Designing an antibody against a DUF1059 protein

The surface this antibody comes to cover is made of short helices and a connecting loop, with charged side chains lying beside hydrophobic ones. It belongs to a DUF1059 domain-containing protein from Nitrososphaerota. All structures and binding outcomes described here are computed, and none has been measured.

The target sequence is: MKYNIQKNITKSKLIKLKCSDYGFECGFSVEGDTEAVIEEFGAHTENEHGIDYSKEALMQFILRKTS

The starting antibody Fv is: VH: QVQLVQSGAEVKKPGASVKVSCKASGYTFNDDEAHWVRQAPGQGLEWMGRIYTKYGRIKYAPRLQDRVTMTRDTSTSTVYMELSSLRSEDTAVYYCAREDLFGNLYWGQGTTVTVSS VL: DVVMTQSPLSLPVTLGQPASISCKSSQSLYPIGLGSSLNWFQQRPGQSPRRLIYWASNRDSGVPDRFSGSGSGTDFTLKISRVEAEDVGVYYCMQSLFQPKTFGQGTRLEIK

Predicted structure:
């Protein structure tokens, strides 16, 4: 349970990114920890949509989901 | 303090290969992206490709994909770029650039590669 | 490949005066969640490139506020409000939305 996060270690959350949330007509989604989501979502958009998100951009997508 | 240090200048003959290294110090990179960019004398910048260092996913510029190989060694925080079948047109300064997950961008000092007969 | 076209290619400027550099892309750099993936770089004589601007308008860390970026779609601009002697160099735009990533031809800024 996450409620006093500044001083305490919280458990990792599973993050889900959906390709349709970013303007693609695409049903792909990935759920996992931060590292897995960055790699799998980035690989998908690169391979299927020709879009090369930087790791920084993908990290920002994730941070917006967890804030 | 992060520094990217590239290997020294190279002189090569046409048809040879060159392998340039780029080592991070002051910080251990583990889930970043490394880019290679070259600049021929008096010319602009050309993106050559990038490698994501955690899982090794690579994208090469299509113009170079048949001749360029990028690798990494995470135990030494080093990335490599190898360019084969060298031509005089490959004479350039080769830069590595590394971007972390927070958007900080670091550059190596550049490696001059000269291809001449 | 997406072609990035800069103008002017040579930009002599009087010290203390403003400067403006245009960058046009052959395809729209439509925002995909974060804004346009358009970067500006400065390369001083004999040095490695340095990023000034990312996502079209965000200054990188340590970049003076006299530098500003603007634009969207296909048209982007880098402005220097008051040129200083240290600003001499070549300026490049770069798109990072489409593979391969591509740079403009560069704009050489000189003090006249």
């Amino acid at each position: 349970m996450k409620y006093n996060i500044q001083k305490n270690i919280t458990k990792s959350k599973l993050i889900k990114l959906k390709c349709s949330d970013y303007g693609f007509e695409c049903g792909f989604s990935v759920e996992g920890d931060t590292e897995a989501v960055i790699e799998e979502f980035g690989a998908h958009t690169e391979n299927e949509h020709g879009i090369d998100y930087s790791k920084e951009a993908l990290m920002q997508f994730i941070l917006r989901k967890t804030s | 303090q992060v520094q990217l240090v590239q290997s020294g200048a190279e002189v090569k003959k046409p048809g040879a290969s060159v392998k340039v290294s780029c080592k991070a110090s002051g910080y251990t990179f583990n889930d970043d992206e490394a880019h290679w960019v070259r600049q021929a004398p008096g010319q602009g910048l050309e993106w050559m490709g990038r490698i994501y260092t955690k899982y090794g996913r690579i994208k090469y510029a299509p113009r170079l994909q048949d001749r360029v190989t990028m690798t990494r060694d995470t135990s030494t925080s080093t990335v490599y770029m190898e360019l084969s079948s060298l031509r005089s047109e490959d004479t350039a300064v080769y830069y590595c650039a590394r971007e972390d997950l927070f958007g900080n961008l670091y550059w190596g000092q550049g490696t001059t590669v000269t291809v001449s007969s | 490949d997406v072609v990035m076209t800069q103008s002017p290619l040579s930009l002599p400027v009087t010290l203390g005066q403003p400067a403006s550099i245009s960058c046009k892309s052959s395809q729209s750099l439509y925002p995909i969640g974060l804004g346009s993936s358009l970067n500006w770089f400065q390369q001083r004589p004999g040095q490695s490139p340095r990023r000034l601007i990312y996502w079209a308008s965000n200054r990188d860390s340590g970049v003076p506020d006299r530098f500003s970026g603007s634009g969207s779609g296909t048209d982007f601009t880098l402005k220097i409000s008051r040129v200083e002697a240290e600003d001499v160099g070549v300026y490049y735009c770069m798109q990072s939305l489409f593979q391969p990533k591509t740079f403009g031809q560069g704009t050489r800024l000189e003090i006249k």

Antibody residues carry H: for the heavy chain or L: for the light chain, while target residues have no prefix. Numbering is sequential along each chain. Each step mutates the parent, meaning the best design so far.

Problem: The starting antibody has no reliable modelled position on the target, so its contacts are unknown. What does H:Lys54→Arg + H:Tyr55→Phe + H:Arg57→Tyr, all in CDR-H2, do?

Solution: Predicted affinity is lower, and the starting design remains the parent. The variant has no reliable pose either, so contacts cannot explain the result.

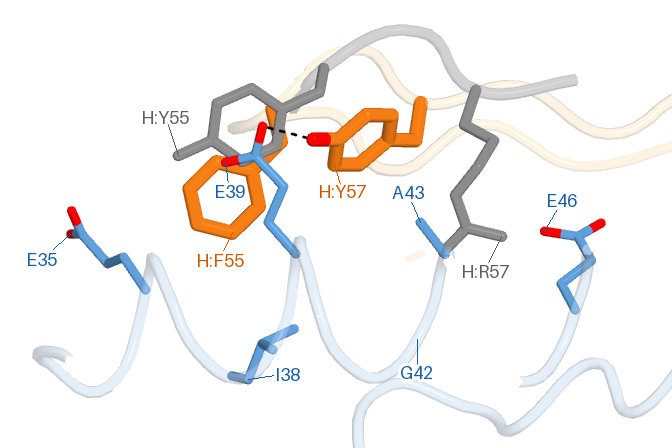
H:Arg57→Tyr and H:Tyr55→Phe near Glu35, Glu39 and Glu46, with old side chains in gray, new ones in orange and target residues in blue. Each close-up shows one of several predicted models, with close polar atoms joined by dashes; the text goes by what most predictions agree on, which may be fewer bonds.

Problem: With the parent's contacts still unknown, what comes of L:Pro31→Val + L:Gln99→Ser, in CDR-L1 and CDR-L3?

Solution: The pair is predicted to stabilize the complex greatly, and this design becomes the parent. A defined pose emerges, with L:Val31 against Tyr53 and Phe61 and a backbone hydrogen bond between L:Ser99 and Gly50. Valine plausibly suits the aromatic patch while a small serine lets the backbones meet, but their contributions cannot be separated.

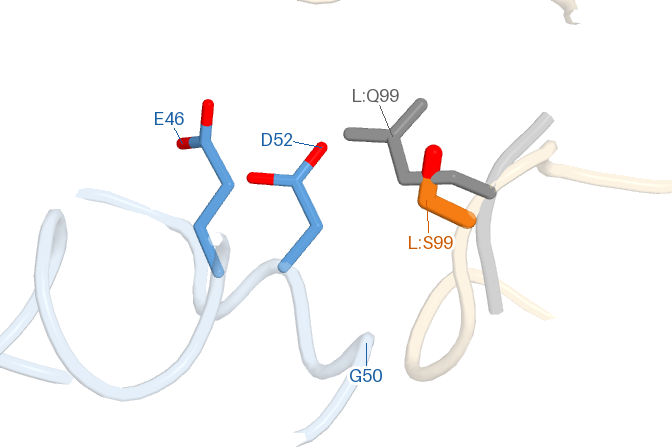
L:Gln99→Ser beside Glu46, Gly50 and Asp52.

Problem: In CDR-H3, H:Leu101 rests on Lys55 and H:Gly103 grazes Glu56, while L:Phe98 lies against Ile51. How does H:Leu101→Ile + H:Gly103→Asp + L:Phe98→Tyr fare?

Solution: It is predicted to destabilize the complex and is dropped. The isoleucine and tyrosine keep the old contacts, but H:Asp103 sits against Glu56. Repulsion between these negative charges is the likeliest cost.

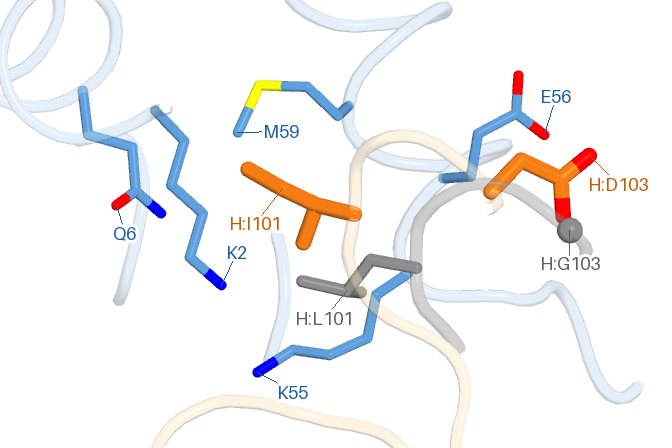
H:Leu101→Ile and H:Gly103→Asp with Lys55, Glu56 and Met59.

Problem: H:Glu33 in CDR-H1 touches Ser54 and hydrogen-bonds to the Lys55 backbone, and L:Ser99 bonds to Gly50. What follows from H:Glu33→Tyr + L:Ser99→Thr?

Solution: The parent stays, as the variant's predicted affinity is lower. Both new residues make only glancing contact and lose those hydrogen bonds, and H:Tyr52 trades its bond to the Tyr53 backbone for one to Lys55. The added bulk may keep the target's loop from seating closely.

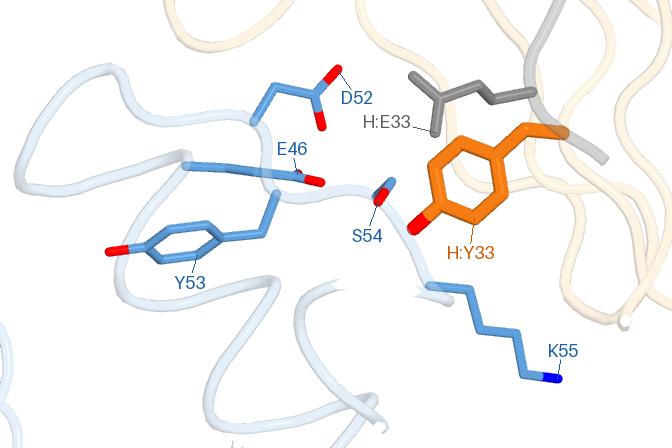
H:Glu33→Tyr facing Glu46 and the stretch from Asp52 to Lys55.

Problem: H:Gly103 only skims Glu56, whereas L:Val31 nestles against Tyr53 and Phe61. What is the effect of H:Gly103→His + L:Val31→Ser?

Solution: These mutations are predicted to destabilize the complex, and neither is kept. H:His103 gains a hydrogen bond to Glu56, but L:Trp55 loses its own. L:Ser31 hardly reaches Tyr53 and leaves Phe61. Although L:Leu34 now meets Tyr53, that probably does not replace valine's hydrophobic packing.

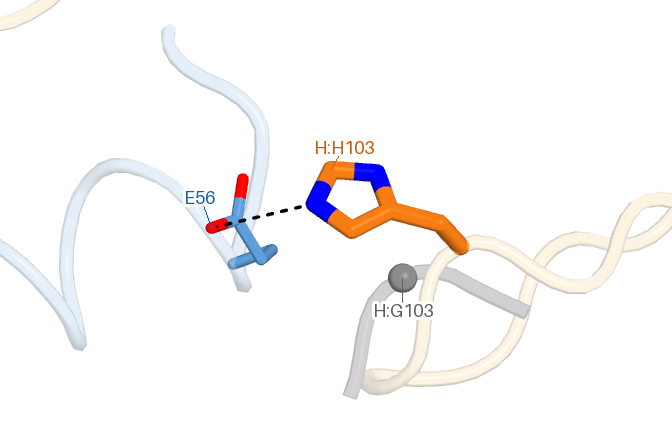
H:Gly103→His next to Glu56.

Problem: H:Arg50 forms salt bridges with Glu46 and Asp52, and H:Arg57 with Glu39 and Glu46. L:Leu34 covers Ala57, Gln60 and Phe61. What happens with H:Arg50→Lys + H:Arg57→Met + L:Leu34→Ile?

Solution: Predicted affinity is lower, so the parent stands. L:Ile34 covers the same residues, but H:Lys50 bridges only to Asp52 and H:Met57 just brushes Glu39. Lost charge pairing with this acidic patch is the probable cause.

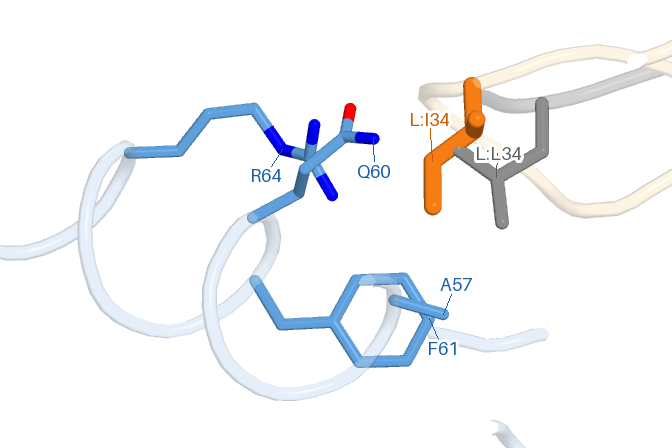
L:Leu34→Ile among Ala57, Gln60, Phe61 and Arg64.

Problem: L:Trp55 in CDR-L2 hydrogen-bonds to Glu56 and leans on Ala57, H:Gly103 lies near Glu56, and L:Val31 meets Tyr53 and Phe61. What does H:Gly103→Arg + L:Val31→Trp + L:Trp55→Met do?

Solution: Predicted affinity is far lower, and the set is discarded. H:Arg103 forms a salt bridge with Glu56, and L:Trp31 reaches Tyr22, Phe24, Ile51 and Tyr53. However, L:Met55 makes no lasting contact, L:Leu97 leaves Tyr53, and L:Lys101 loses its bond to the Asp52 backbone. The new contacts seem to be worth less than those given up.

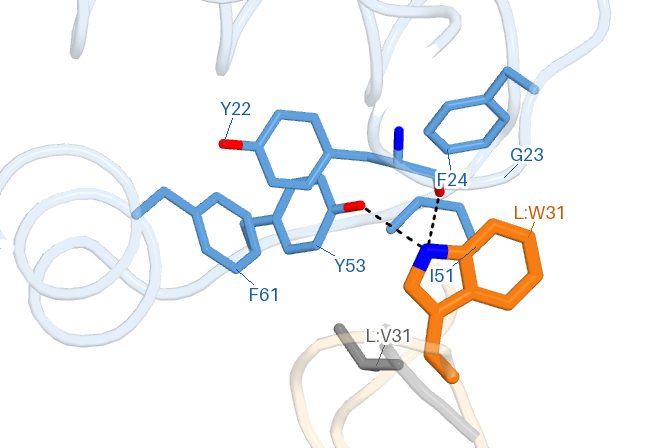
L:Val31→Trp with Tyr22, Phe24, Ile51, Tyr53 and Phe61.

Problem: H:Asp32 has only slight contact with Lys55. L:Leu97 sits on Ile51 and Tyr53, and its backbone bonds to that of Asp52. Where does H:Asp32→Ala + L:Leu97→Arg lead?

Solution: This step is predicted to destabilize the complex and is not carried forward. H:Ala32 remains peripheral. L:Arg97 keeps Ile51 and the backbone bond but loses Tyr53, and L:Lys101 again releases the Asp52 backbone. A charged side chain probably suits this hydrophobic spot less well than leucine.

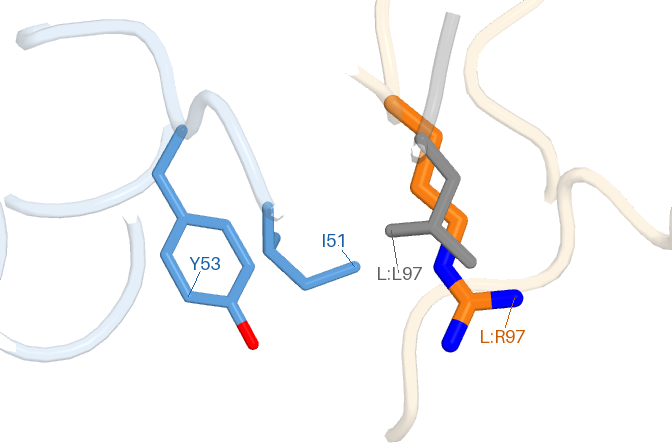
L:Leu97→Arg beside Ile51 and Tyr53.

Problem: H:Arg50 pairs with Glu46 and Asp52, and H:Leu101 lies along Lys55. How does H:Arg50→His + H:Leu101→Met compare?

Solution: Its predicted affinity is lower than that of the parent, which stays. Both replacements only graze the target. Histidine is shorter than arginine and mostly uncharged, so the missing salt bridges are a likely cause, perhaps along with looser packing on Lys55.

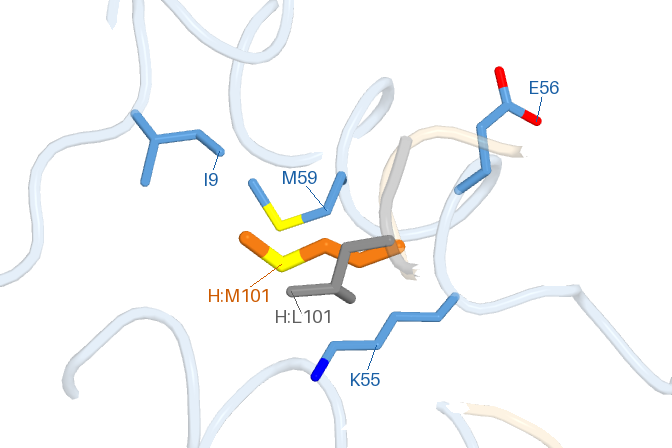
H:Leu101→Met near Lys55, Glu56 and Met59, with the old binder laid onto the new pose.

Problem: H:Tyr55 hydrogen-bonds to Glu35 and rests on Glu39, while H:Phe102 scarcely meets Glu56. What comes of H:Tyr55→His + H:Phe102→Tyr?

Solution: Predicted affinity is about the same, and the parent is retained. H:His55 preserves the hydrogen bond and lies against both glutamates, so it appears able to do tyrosine's job. H:Tyr102 stays at the margin.

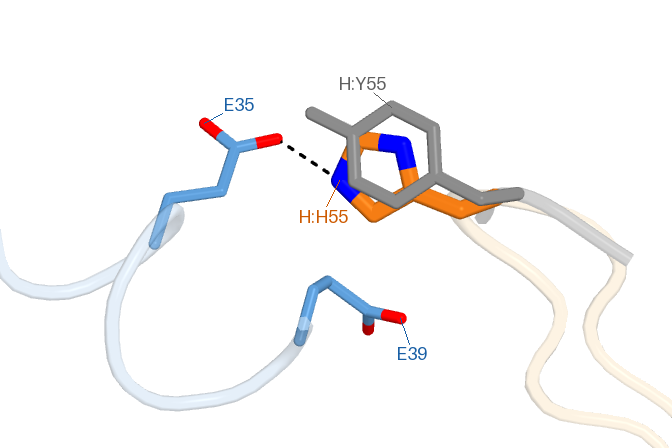
H:Tyr55→His with Glu35 and Glu39.

Problem: H:Leu101 contacts Lys55, and the backbone of L:Gly33 in CDR-L1 hydrogen-bonds to Arg64. What does H:Leu101→Phe + L:Gly33→Asp bring?

Solution: The pair leaves predicted affinity essentially unchanged and is not adopted. H:Phe101 extends to Ile38 and Met59, and L:Asp33 adds packing against Arg64 while keeping the backbone bond. The contacts do not explain why this larger footprint brings no gain.

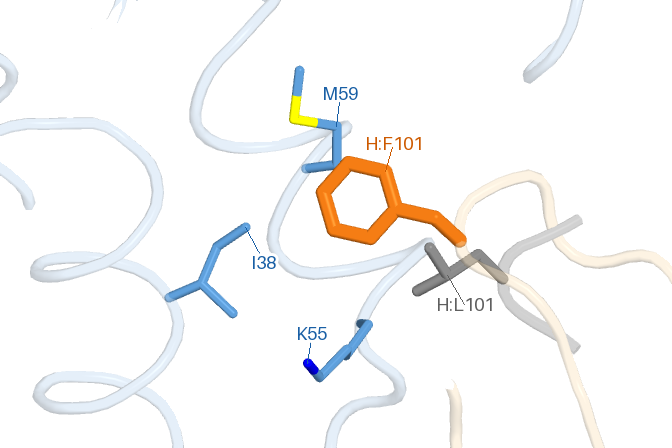
H:Leu101→Phe among Ile38, Lys55 and Met59.

Problem: H:Tyr52 in CDR-H2 bonds to the Tyr53 backbone and leans on Lys55, while L:Ser99 bonds to Gly50. How does H:Tyr52→Arg + L:Ser99→Lys turn out?

Solution: The combination is predicted to destabilize the complex, so the parent stays. H:Arg52 keeps the Tyr53 bond and gains a salt bridge to Asp52, and H:Lys59 gains one to Glu46. But L:Lys99 loses the Gly50 bond and H:Tyr55 loses its bond to Glu35, which may outweigh the new charge pairs.

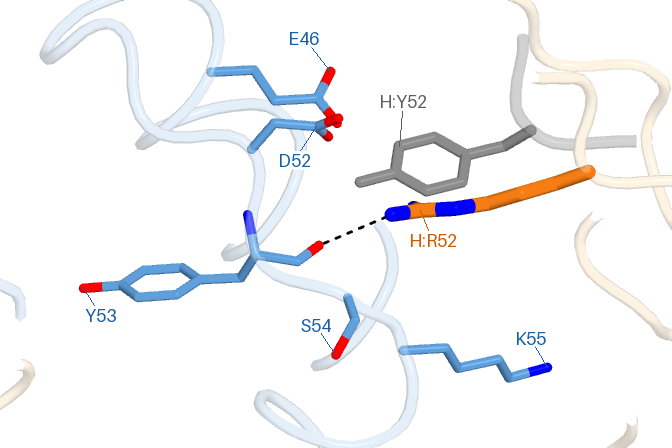
H:Tyr52→Arg near Glu46, Asp52, Tyr53 and Lys55.

Problem: H:Arg57 lies across Ala43 and bridges Glu39 and Glu46, and H:Lys59 touches Glu46. What is the result of H:Arg57→Lys + H:Lys59→Ala?

Solution: Predicted affinity is lower, and both are set aside. H:Lys57 holds Ala43 and Glu46 but loses Glu39, while H:Ala59 hardly reaches the target. Arginine's broad charged tip probably spans these glutamates in a way lysine cannot.

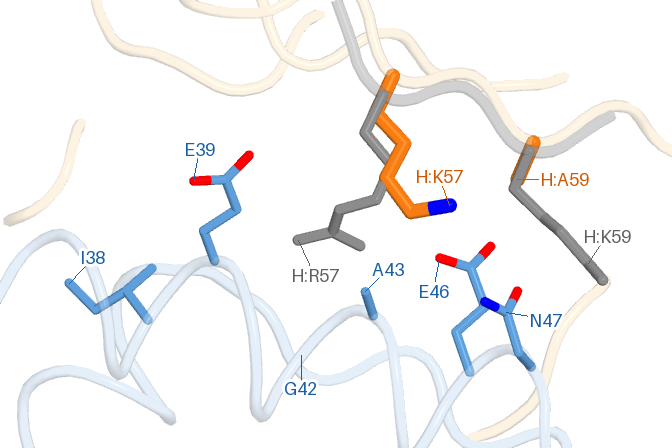
H:Arg57→Lys and H:Lys59→Ala along Glu39, Ala43 and Glu46.

Problem: L:Gly33 meets Arg64 through a backbone hydrogen bond. What does L:Gly33→Glu do?

Solution: This mutation is predicted to stabilize the complex and joins the parent. L:Glu33 keeps the bond and lies against Arg64, and H:Tyr52 gains a hydrogen bond to Asp52. Packing and charge attraction may both help, though no salt bridge to Arg64 appears. Aspartate made similar contacts without a net gain, so either glutamate's length matters or the accompanying H:Leu101→Phe masked a benefit.

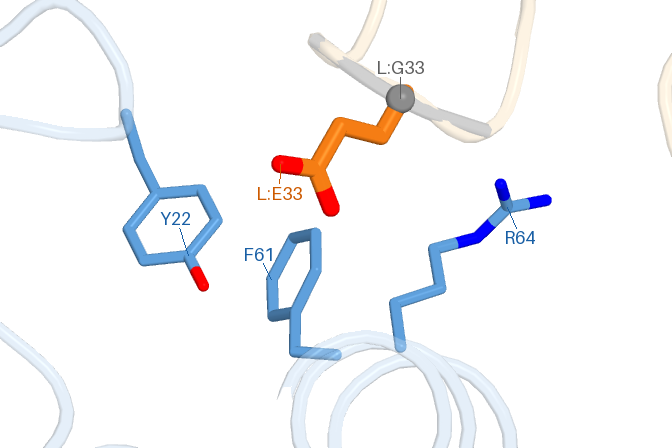
L:Gly33→Glu with Tyr22, Phe61 and Arg64.

Problem: On the heavy chain, H:Glu33 touches Ser54 and bonds to the Lys55 backbone. What happens with H:Glu33→Asp?

Solution: Predicted affinity holds roughly level, and the parent is unchanged. The shorter aspartate gives up those interactions and merely brushes Lys55, while H:Arg57 picks up Gly42. The glutamate's hydrogen bond therefore seems dispensable.

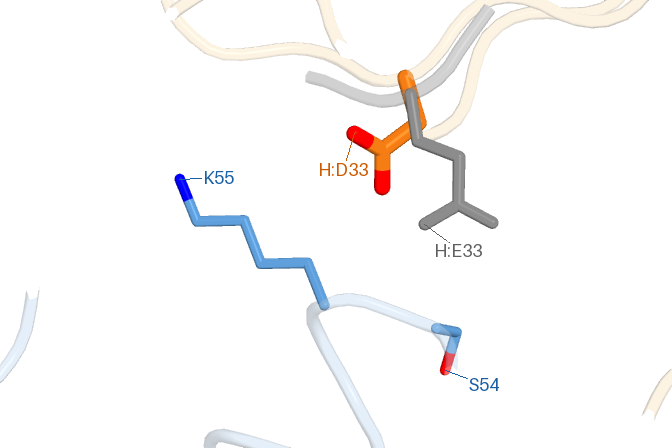
H:Glu33→Asp beside Ser54 and Lys55.

Problem: H:Leu101 still rests on Lys55. How does H:Leu101→Ile fare alone?

Solution: There is no appreciable shift in predicted affinity, and leucine stays. Isoleucine keeps Lys55 and adds Met59. Its neutrality here suggests that the earlier loss came from its companions, H:Gly103→Asp or L:Phe98→Tyr.

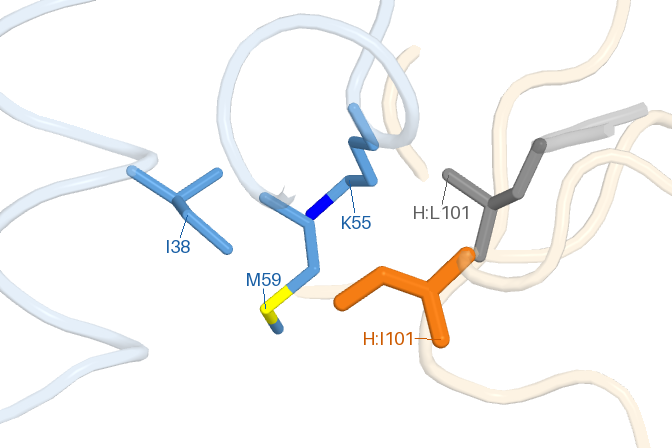
H:Leu101→Ile with Ile38, Lys55 and Met59.

Problem: H:Glu33 contacts Ser54 and Lys55, H:Tyr52 bonds to Asp52 and the Tyr53 backbone while touching Lys55, and H:Phe102 skims Glu56. What follows from H:Glu33→Asp + H:Tyr52→Arg + H:Phe102→Tyr?

Solution: Predicted affinity is higher, and all three enter the parent. H:Arg52 forms a salt bridge with Glu46 while keeping Tyr53 and Lys55, H:Tyr102 meets Ile5, and H:Asp33 makes only light contact. The bond from L:Ser99 to Gly50 is present, though H:Lys54 loses a salt bridge to Glu35. Arginine may pay off here because L:Ser99 is retained, or because the shorter H:Asp33 makes room, but no variant isolates its effect.

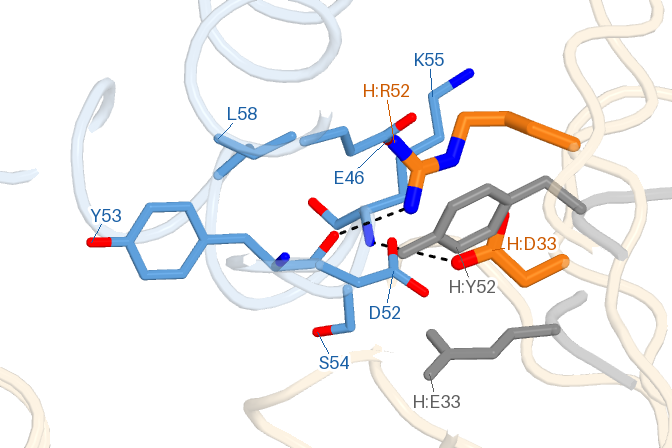
H:Tyr52→Arg and H:Glu33→Asp facing Glu46, Asp52, Tyr53 and Lys55.

Problem: H:Arg52 now engages Glu46, the Tyr53 backbone and Lys55. What does the charge reversal H:Arg52→Glu do?

Solution: It is predicted to destabilize the complex, so arginine stays. H:Glu52 forms a salt bridge with Lys55 but gives up Glu46 and Tyr53. H:Asp31 loses its own bridge to Lys55 and the Gly50 bond disappears, although H:Lys54 pairs with Glu35 again. An acid probably fits poorly so near Glu46 and Asp52.

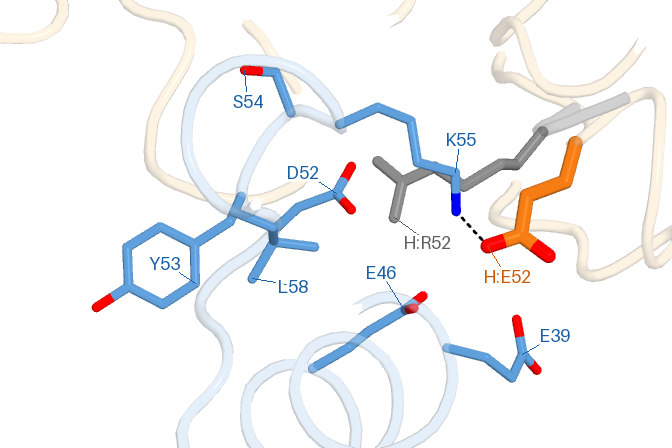
H:Arg52→Glu among Glu46, Asp52, Tyr53 and Lys55.

The best design overall carries H:Glu33→Asp + H:Tyr52→Arg + H:Phe102→Tyr + L:Pro31→Val + L:Gly33→Glu + L:Gln99→Ser. Its predicted affinity is far higher than that of the start, and its interface is modelled with confidence.

Its sequence is: VH: QVQLVQSGAEVKKPGASVKVSCKASGYTFNDDDAHWVRQAPGQGLEWMGRIRTKYGRIKYAPRLQDRVTMTRDTSTSTVYMELSSLRSEDTAVYYCAREDLYGNLYWGQGTTVTVSS VL: DVVMTQSPLSLPVTLGQPASISCKSSQSLYVIELGSSLNWFQQRPGQSPRRLIYWASNRDSGVPDRFSGSGSGTDFTLKISRVEAEDVGVYYCMQSLFSPKTFGQGTRLEIK

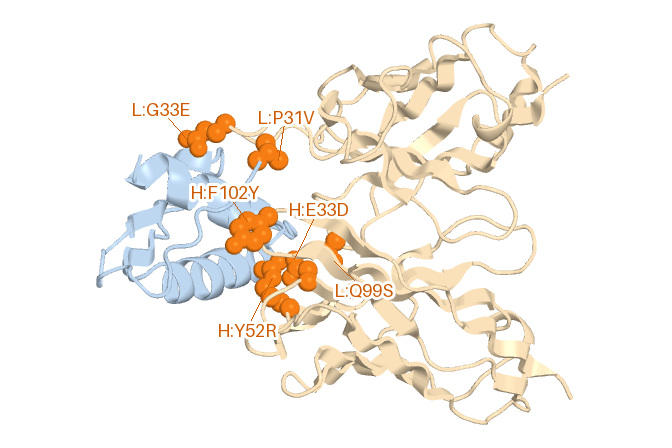
The whole final complex, with the target in pale blue, the binder in pale orange and side chains that differ from the start as orange spheres.

On this target, the predictions favor arginines facing the acidic patch of Glu39, Glu46 and Asp52. H:Arg50, H:Arg52 and H:Arg57 supply them, and every variant that replaced one had lower predicted affinity, even with lysine, though most carried other mutations too. L:Lys101 adds a salt bridge to Asp52.

Across Ile51, Tyr53, Ala57 and Phe61, they favor hydrophobic side chains: a compact L:Val31, together with L:Leu34, L:Leu97, L:Phe98 and L:Trp55, which also bonds to Glu56. A small L:Ser99 appears to help CDR-L3 pair with the backbone of the target's loop, and L:Glu33 suits Arg64. There is more latitude at H:Leu101, where isoleucine is tolerated, and apparently at H:Tyr55, where histidine serves.

The predictions argue against acids beside Glu46 or Glu56, polar or oversized residues on the hydrophobic patch, and larger replacements for L:Ser99. They tend to reward a new contact only when the central salt bridges, hydrophobic packing and backbone pairing survive alongside it.